# Designing a minibinder against a HigA antidote protein

The target was a HigA family addiction module antidote protein from Pseudomonadota.

Target sequence: MDTHLHHPHPGAILREDVLPALGLTVTEAAAQLDVTRATLSRVLNGRAAVSPEMALRIEAWLGRDRGGDAGLWLRMQANFDRHAAELRLRDHPLRVMRAPEAVPA

Starting binder: SSEKLRELIRLLPELEPGDSAAEFTLRIEYRLKKLKNEVKRMDPDDPDFEEEVERKFDEVVEQLIEIVKAFLEELRRR

In silico complex, binder last:
Amino acid sequence: MDTHLHHPHPGAILREDVLPALGLTVTEAAAQLDVTRATLSRVLNGRAAVSPEMALRIEAWLGRDRGGDAGLWLRMQANFDRHAAELRLRDHPLRVMRAPEAVPA
Amino acid sequence: SSEKLRELIRLLPELEPGDSAAEFTLRIEYRLKKLKNEVKRMDPDDPDFEEEVERKFDEVVEQLIEIVKAFLEELRRR
Repeated sequence: MDTHLHHPHPGAILREDVLPALGLTVTEAAAQLDVTRATLSRVLNGRAAVSPEMALRIEAWLGRDRGGDAGLWLRMQANFDRHAAELRLRDHPLRVMRAPEAVPA
Repeated sequence: SSEKLRELIRLLPELEPGDSAAEFTLRIEYRLKKLKNEVKRMDPDDPDFEEEVERKFDEVVEQLIEIVKAFLEELRRR
């Protein structure tokens, strides 16, 4: 479902945009990425993050010219994680103290 | 349909360079490729062929407009 458009889990982009455009099943994509179907499925369904290793596999798989820049996939994951944490912590504010200013010499 | 395309084009300059623009570019490219593949599987001799292609294209443009609007709403909230 594409109704959660801002800050999607990067696995949703693979599931909704990349795999359909390539005409690949989950099983076929997992074989091409050299991971198990279960491993890929967890990422596609947002149950697992795109790890640095998975991002490098996506880069090798798609190429940087076709949207496979590993940095992009890692930043998309970080943006999703940051937003999810902000929502979770809205009702449970952190008690982190402001760091002190530097001590004059 | 041309009105929706003009709306998308009007919204694109409001995206700032960075992660949002890169993500949007990725999604555009793959959605257009999917559309191309769907059209390739259709029967071009079907009397509804051109109407159905236009409908599919309009749907993709609408989806892209929704994605851009979501990014822009996030920018305004910060």

All structures and binding effects here were computed, not measured, and may be mistaken.

## Step 1

The binder's second helix took three edits: A to P at position 22, E to P at 23 and R to A at 27. A22 had touched target L72, E23 had lain against target P8, I13 and M76, and R27 had formed salt bridges with target E16 and D17.

Predicted affinity fell sharply from that of the starting design, which remained the incumbent, or best so far. The variant could not be placed reliably. Prolines probably disrupted the helix, and alanine could not pair with acids.

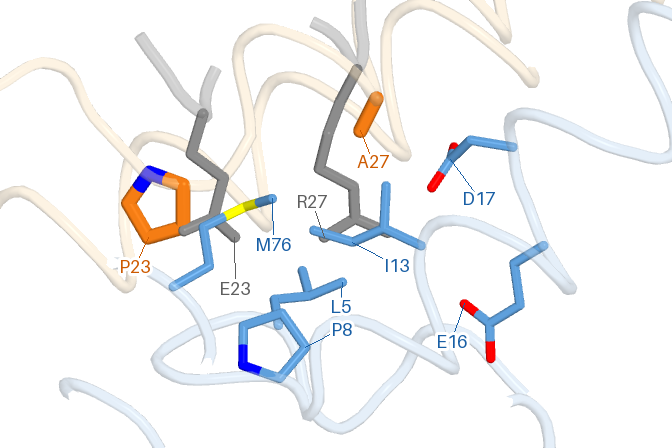
E to P at 23 and R to A at 27, overlaid on the incumbent's pose near target I13, E16, D17 and M76, with old side chains gray, new ones orange and target residues blue. The close-ups each come from a single predicted structure, whose polar contacts are dashed; some don't hold up in repeat predictions, and the text doesn't count them.

## Step 2

The edits were D to P at position 19, R to E at 31, K to Q at 33 and A to M at 70. The old residues had formed salt bridges with target R75 and D17 and touched target A21 and L5, respectively.

By the model, this variant was much less likely to bind. No trustworthy pose emerged, plausibly because both salt bridges were removed and an acid now faced target D17.

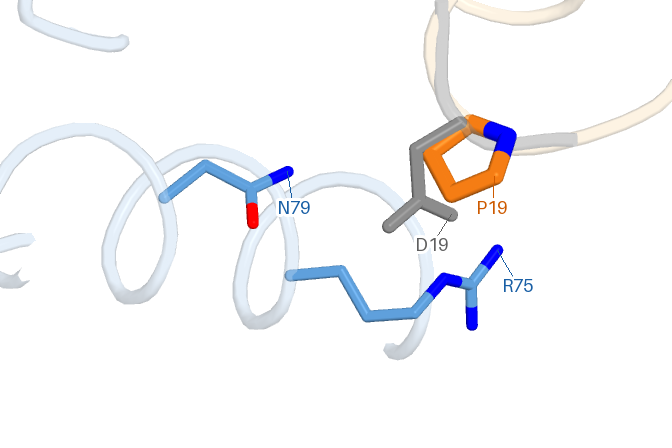
D to P at 19, overlaid on the incumbent's pose near target R75 and N79.

## Step 3

This step combined L to V at position 26, Y to F at 30 and I to E at 67. L26 had contacted target G67 and W73. Y30 had nestled among target D17, V18, A21, L22 and L62, hydrogen bonding to the target's R66 backbone. I67 had no steady partner.

Predicted affinity fell. V26 touched target I13 and W73, while F30 kept most of the packing but lacked the hydrogen bond. Binder R27 also lost its bridge to target E16. Either polar loss may have mattered.

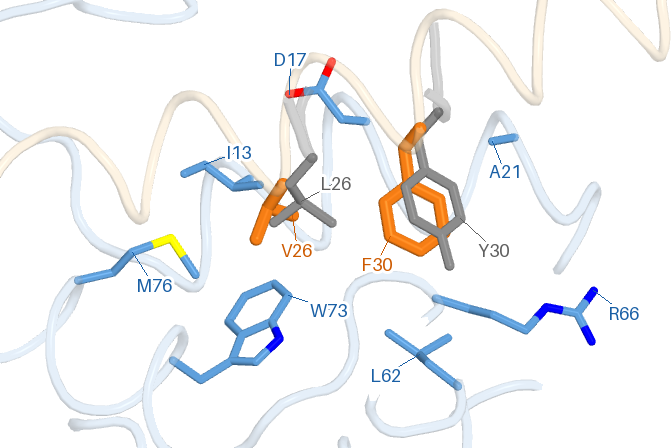
Y to F at 30 and L to V at 26, near target A21, L62, R66 and W73.

## Step 4

The edits were L to W at position 26, which had rested on target G67 and W73, and R to L at 27, which had paired with target E16 and D17.

The design became far less likely to bind, by the model, and its placement was uncertain. Tryptophan may have been too bulky, and leucine offered the acids no charge.

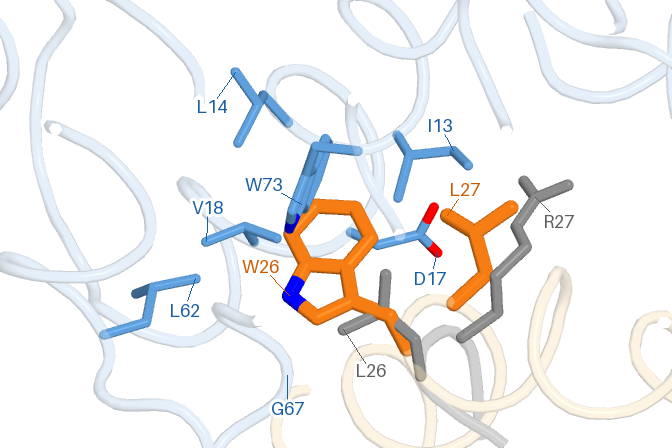
L to W at 26 and R to L at 27, overlaid on the incumbent's pose near target I13, D17 and W73.

## Step 5

R to K at position 27, facing target I13, E16 and D17, accompanied three third-helix edits: A to L at 70, F to R at 71 and E to W at 74. Those residues had touched target L5, H6 (faintly) and H7, respectively.

Predicted affinity held roughly level, and the incumbent stayed. K27 kept only target D17, and L70 merely grazed target H6. R71 hydrogen bonded to that histidine's backbone, while W74 lay against target H6, H7 and H83. Gains and losses may have cancelled.

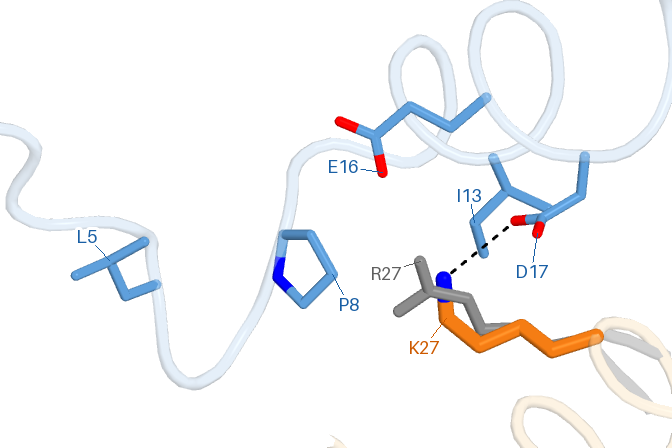
R to K at 27, near target I13, E16 and D17.

## Step 6

Next came D to Y at position 19, E to R at 23, Y to K at 30 and R to I at 77. D19 had paired with target R75, E23 had touched target P8, I13 and M76, and Y30 had occupied the patch around target V18. R77 had no lasting contact.

A steep fall in predicted affinity followed, with no credible pose. Losing both a salt bridge and the aromatic ring was a likely cause.

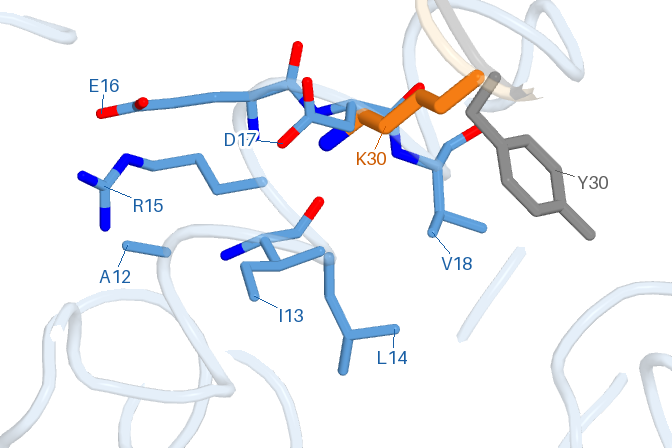
Y to K at 30, overlaid on the incumbent's pose near target I13, D17 and V18.

## Step 7

The edits were R to K at position 31, a salt-bridge partner of target D17, and K to L at 33, which had leaned on target A21.

By the model, the variant was more likely to bind, and it became the incumbent. K31 kept the bridge and added packing against target D17. L33 still covered target A21, whose methyl group plausibly suited a nonpolar neighbour better.

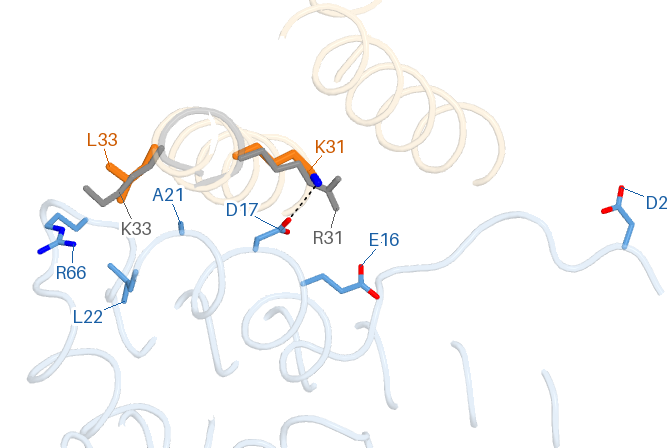
R to K at 31 and K to L at 33, near target D17 and A21.

## Step 8

This step made E to I at position 23, E to R at 29, K to R at 34 and V to A at 68. E23 had lain against target P8, I13 and M76, and K34 against target P20 and A21. The others had no steady partners.

Predicted affinity rose, and all four edits were kept. I23 touched only target M76, R34 retained its neighbours, and R29 reached the target's loop, packing against R66 and hydrogen bonding to the D65 backbone. That new grip, or removing an acid from nonpolar surroundings, could have helped.

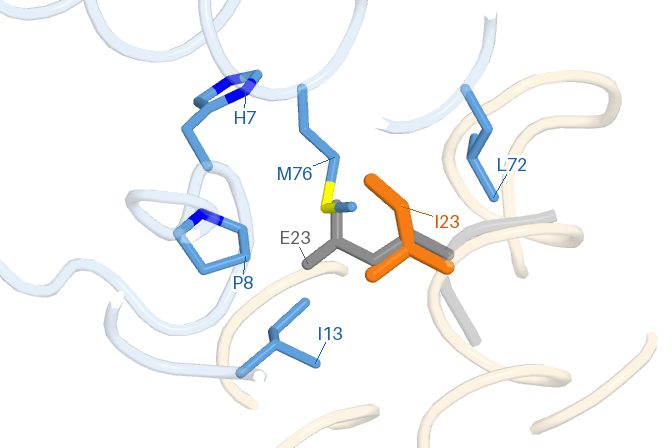
E to I at 23, near target P8, I13 and M76.

## Step 9

The edits were T to D at position 25, in the second helix, and L to Q at 75, in the third. Neither residue had consistently touched the target.

Predicted affinity rose, so both carried forward. The new side chains also lacked steady partners, leaving the gain unexplained by contacts.

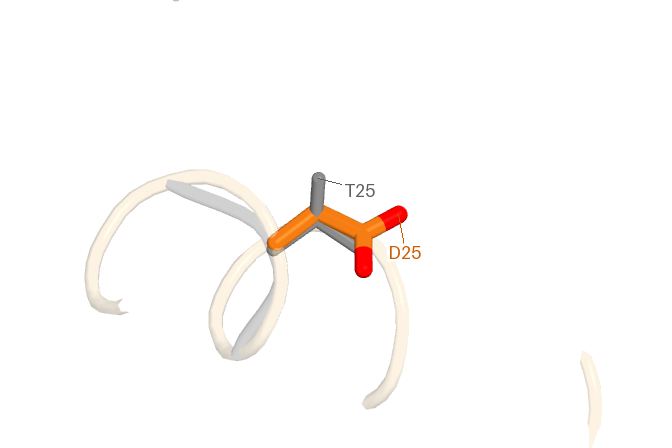
T to D at 25, with no target residue close enough to draw.

## Step 10

R to Y at position 27 came with A to V at 70. R27 had touched target I13 and bridged to E16 and D17; A70 had touched target L5.

This pair was less likely to bind, by the model. V70 added target H6, but Y27 kept only target I13. The lost salt bridges probably outweighed the extra packing.

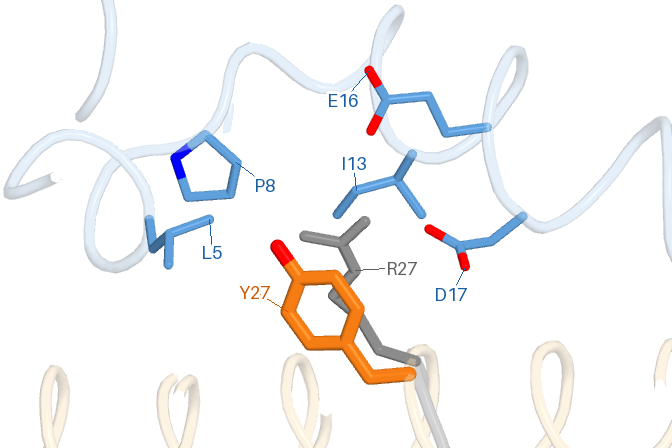
R to Y at 27, near target I13, E16 and D17.

## Step 11

The edits were D to E at position 19, Y to E at 30, A to S at 70 and F to T at 71. The old residues had met target R75, the V18 patch, L5 and H6, respectively.

Predicted affinity fell a long way, and no dependable pose remained. Glutamate at 30 was a likely culprit, bringing negative charge to a largely nonpolar patch beside target D17.

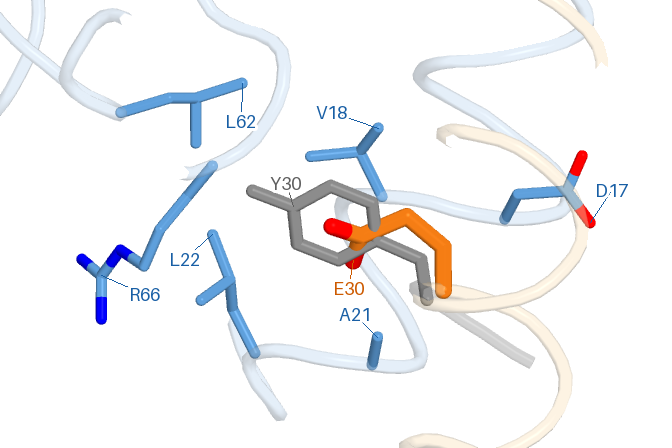
Y to E at 30, near target D17, V18, L62 and R66.

## Step 12

This step paired R to K at position 27, which had bridged to target E16 and D17, with F to Y at 71, which had rested on target H6.

By the model, binding became less likely. Y71 gained a hydrogen bond to the target's L5 backbone, but K27 missed target E16, as in step 5. Arginine's broader charged group seemed better able to span both acids.

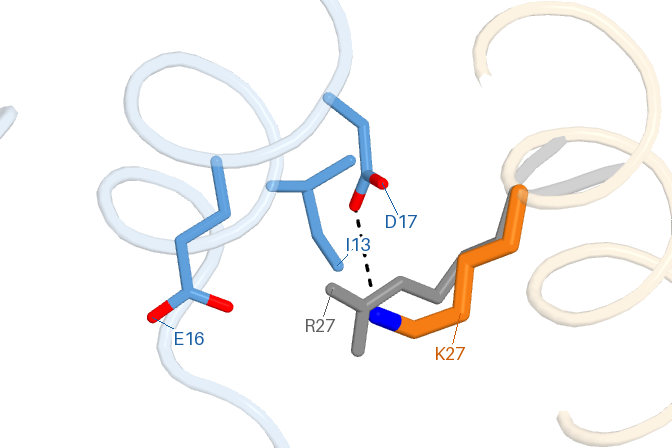
R to K at 27, near target I13, E16 and D17.

## Step 13

The edits were I to Y at position 23, R to Q at 27, Y to E at 30 and F to L at 71. These sites had faced target M76, the E16 and D17 pair, the V18 patch and H6, respectively.

Predicted affinity fell heavily, and the pose was unresolved. Removing a positive charge and adding a negative one near target D17 probably contributed.

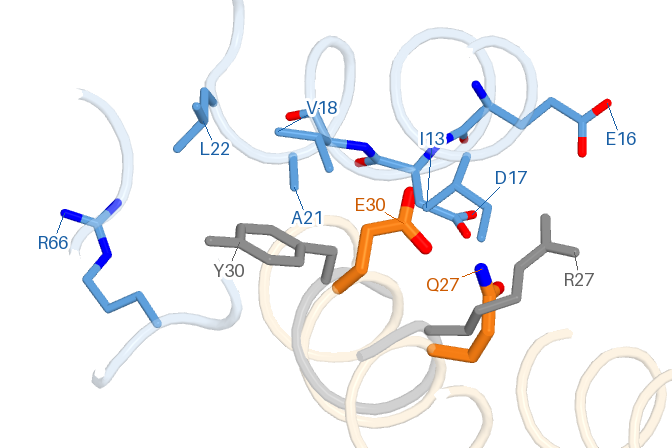
Y to E at 30 and R to Q at 27, overlaid on the incumbent's pose near target E16, D17 and V18.

## Step 14

Here the edits were L to F at position 26, A to G at 70 and E to L at 73. L26 had touched target I13, G67 and W73, and A70 target L5; E73 had no steady partner.

The variant was far less likely to bind, by the model. F26 additionally reached target V18 and L62, but binder Y30 lost its packing on target R66, and G70 lost target L5. The ring may have crowded the tyrosine, or glycine may have loosened the third helix.

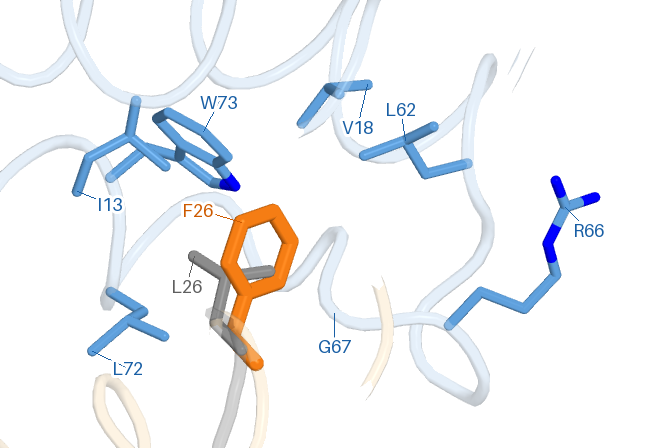
L to F at 26, near target I13, V18, L62 and W73.

## Step 15

The edits were R to E at position 10 in the first helix, S to E at 20 in the second and D to S at 45 in a loop. None had a lasting target contact.

Predicted affinity rose, making this the incumbent. Binder A70 now touched target H6, but the edited residues still lacked steady partners, so the cause was unclear.

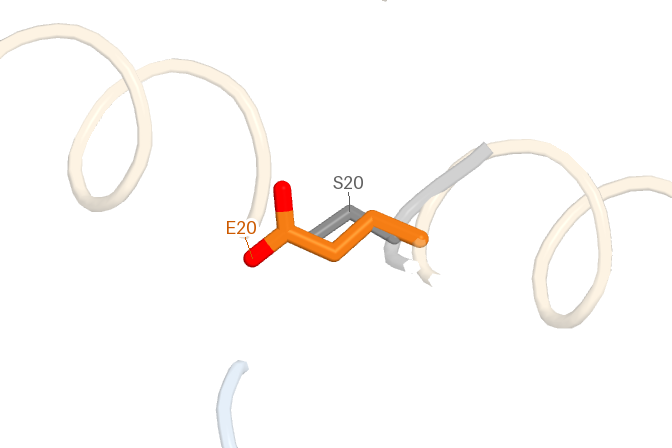
S to E at 20, with no target residue close enough to draw.

## Step 16

This step made A to P at position 22, L to F at 33, E to D at 66 and A to S at 70. The old residues had touched target L72, A21, L5 (barely), and L5 with H6, respectively.

Predicted affinity fell substantially. Although S70 hydrogen bonded to target H6, P22 only brushed target L72, and binder D19, L26 and Y30 each lost packing. Proline may have distorted their shared helix.

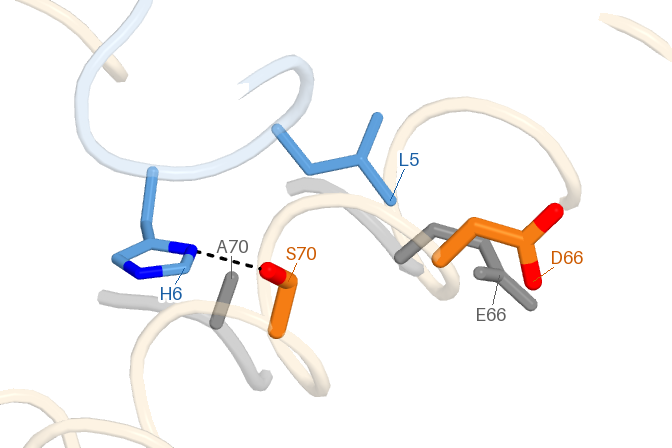
A to S at 70 and E to D at 66, near target L5 and H6.

## Step 17

The edits were Y to R at position 30, in the target's V18 patch; R to E at 34, against target P20 and A21; and E to A at 66, grazing target L5.

By the model, binding was much less likely, and no convincing pose appeared. Arginine probably fitted the nonpolar patch poorly, despite the nearby acid.

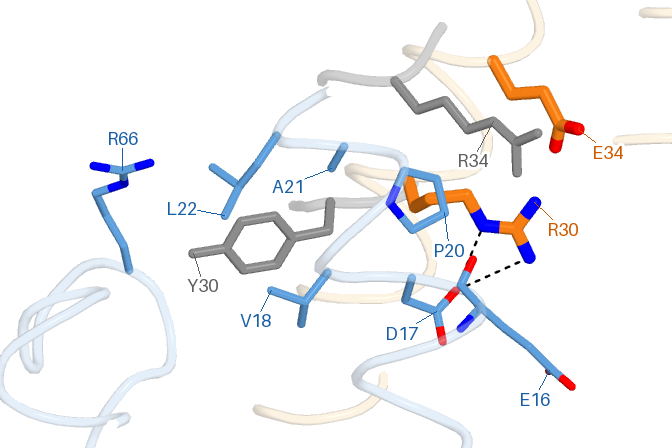
Y to R at 30 and R to E at 34, near target V18, P20 and A21.

## Step 18

The edits were R to E at position 27, Y to V at 30, E to K at 66 and F to Y at 71. The old residues had met target E16 and D17, the V18 patch, L5 (faintly) and H6, respectively.

Predicted affinity fell markedly. E27 sat near the like-charged target D17, and V30 reached only target D17 and V18. Repulsion and lost packing probably outweighed Y71's hydrogen bond to the target's H6 backbone.

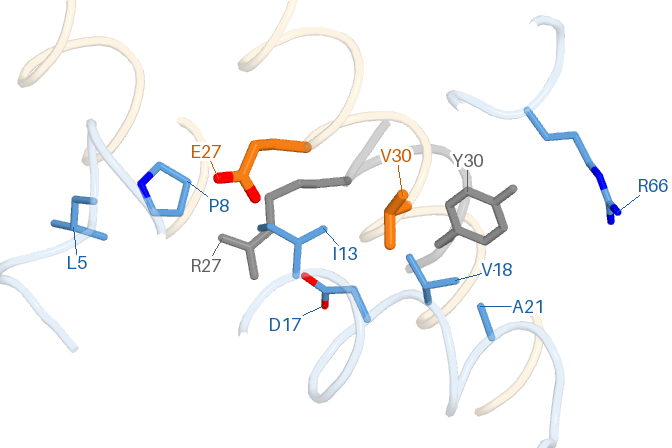
Y to V at 30 and R to E at 27, near target I13, D17 and V18.

## Step 19

The first helix took P to A at position 13 and E to Q at 14; the second took I to R at 28 and K to R at 36. None had steadily touched the target.

The design was more likely to bind, by the model, and became the incumbent. The new residues made no steady contacts either, though binder E73 gained a hydrogen bond to target H6 as binder F71 lost its packing there. Removing a helical proline may have steadied the fold.

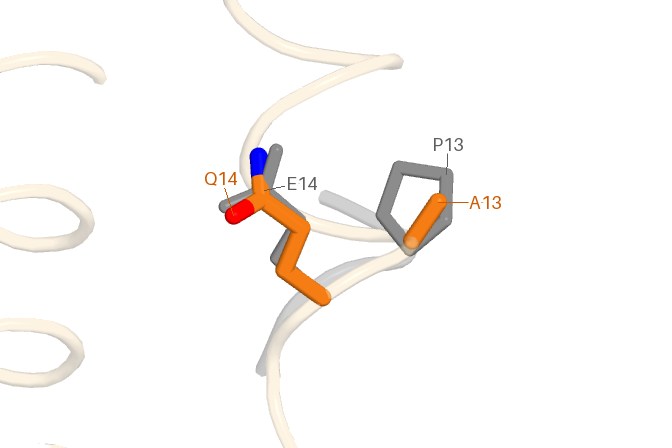
P to A at 13 and E to Q at 14, with no target residue close enough to draw.

## The final design and what the target wanted

The best design carried the edits of steps 7, 8, 9, 15 and 19. It had a confidently modelled interface and was predicted to be far more likely to bind than the start.

Final binder: SSEKLRELIELLAQLEPGDEAAIFDLRRRYKLLRLRNEVKRMDPSDPDFEEEVERKFDEVVEQLIEIAKAFLEEQRRR

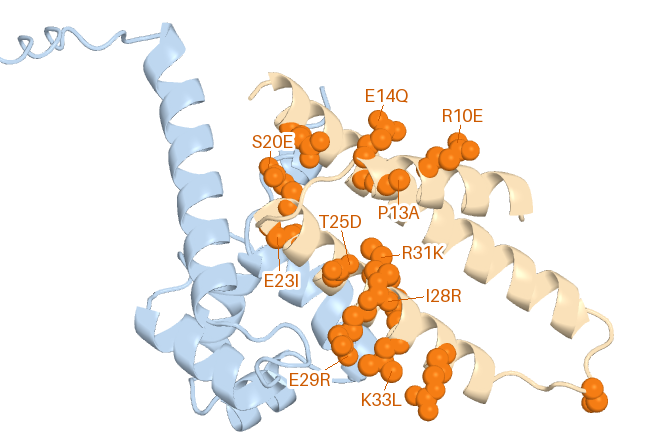
The final complex, with the target pale blue, the binder pale orange and side chains changed from the start as orange spheres.

The predictions favored an intact second helix carrying most of the interface, though grouped edits left individual contributions uncertain. At its centre, they favored tyrosine at 30, covering target V18, A21 and L62 and hydrogen bonding to the R66 backbone, with leucine at 26 against target I13, G67 and W73. Target E16 and D17 were best met by arginine at 27, supported by lysine at 31, and target R75 by aspartate at 19.

Around that core, the preferred binder had nonpolar A22, I23 and L33 against target L72, M76 and A21, and arginines at 29 and 34 reaching the target's D65–R66 loop and P20. Its third helix met target L5, H6 and H7 through small A70 and polar E73 and E74.

The predictions disfavored variants with prolines in the second helix, acids at 27, 30 or 31, aromatic rings at 26, or any tested replacement for Y30. Extra contacts alone did not ensure a predicted gain, and several gains came from edits with no steady target contact.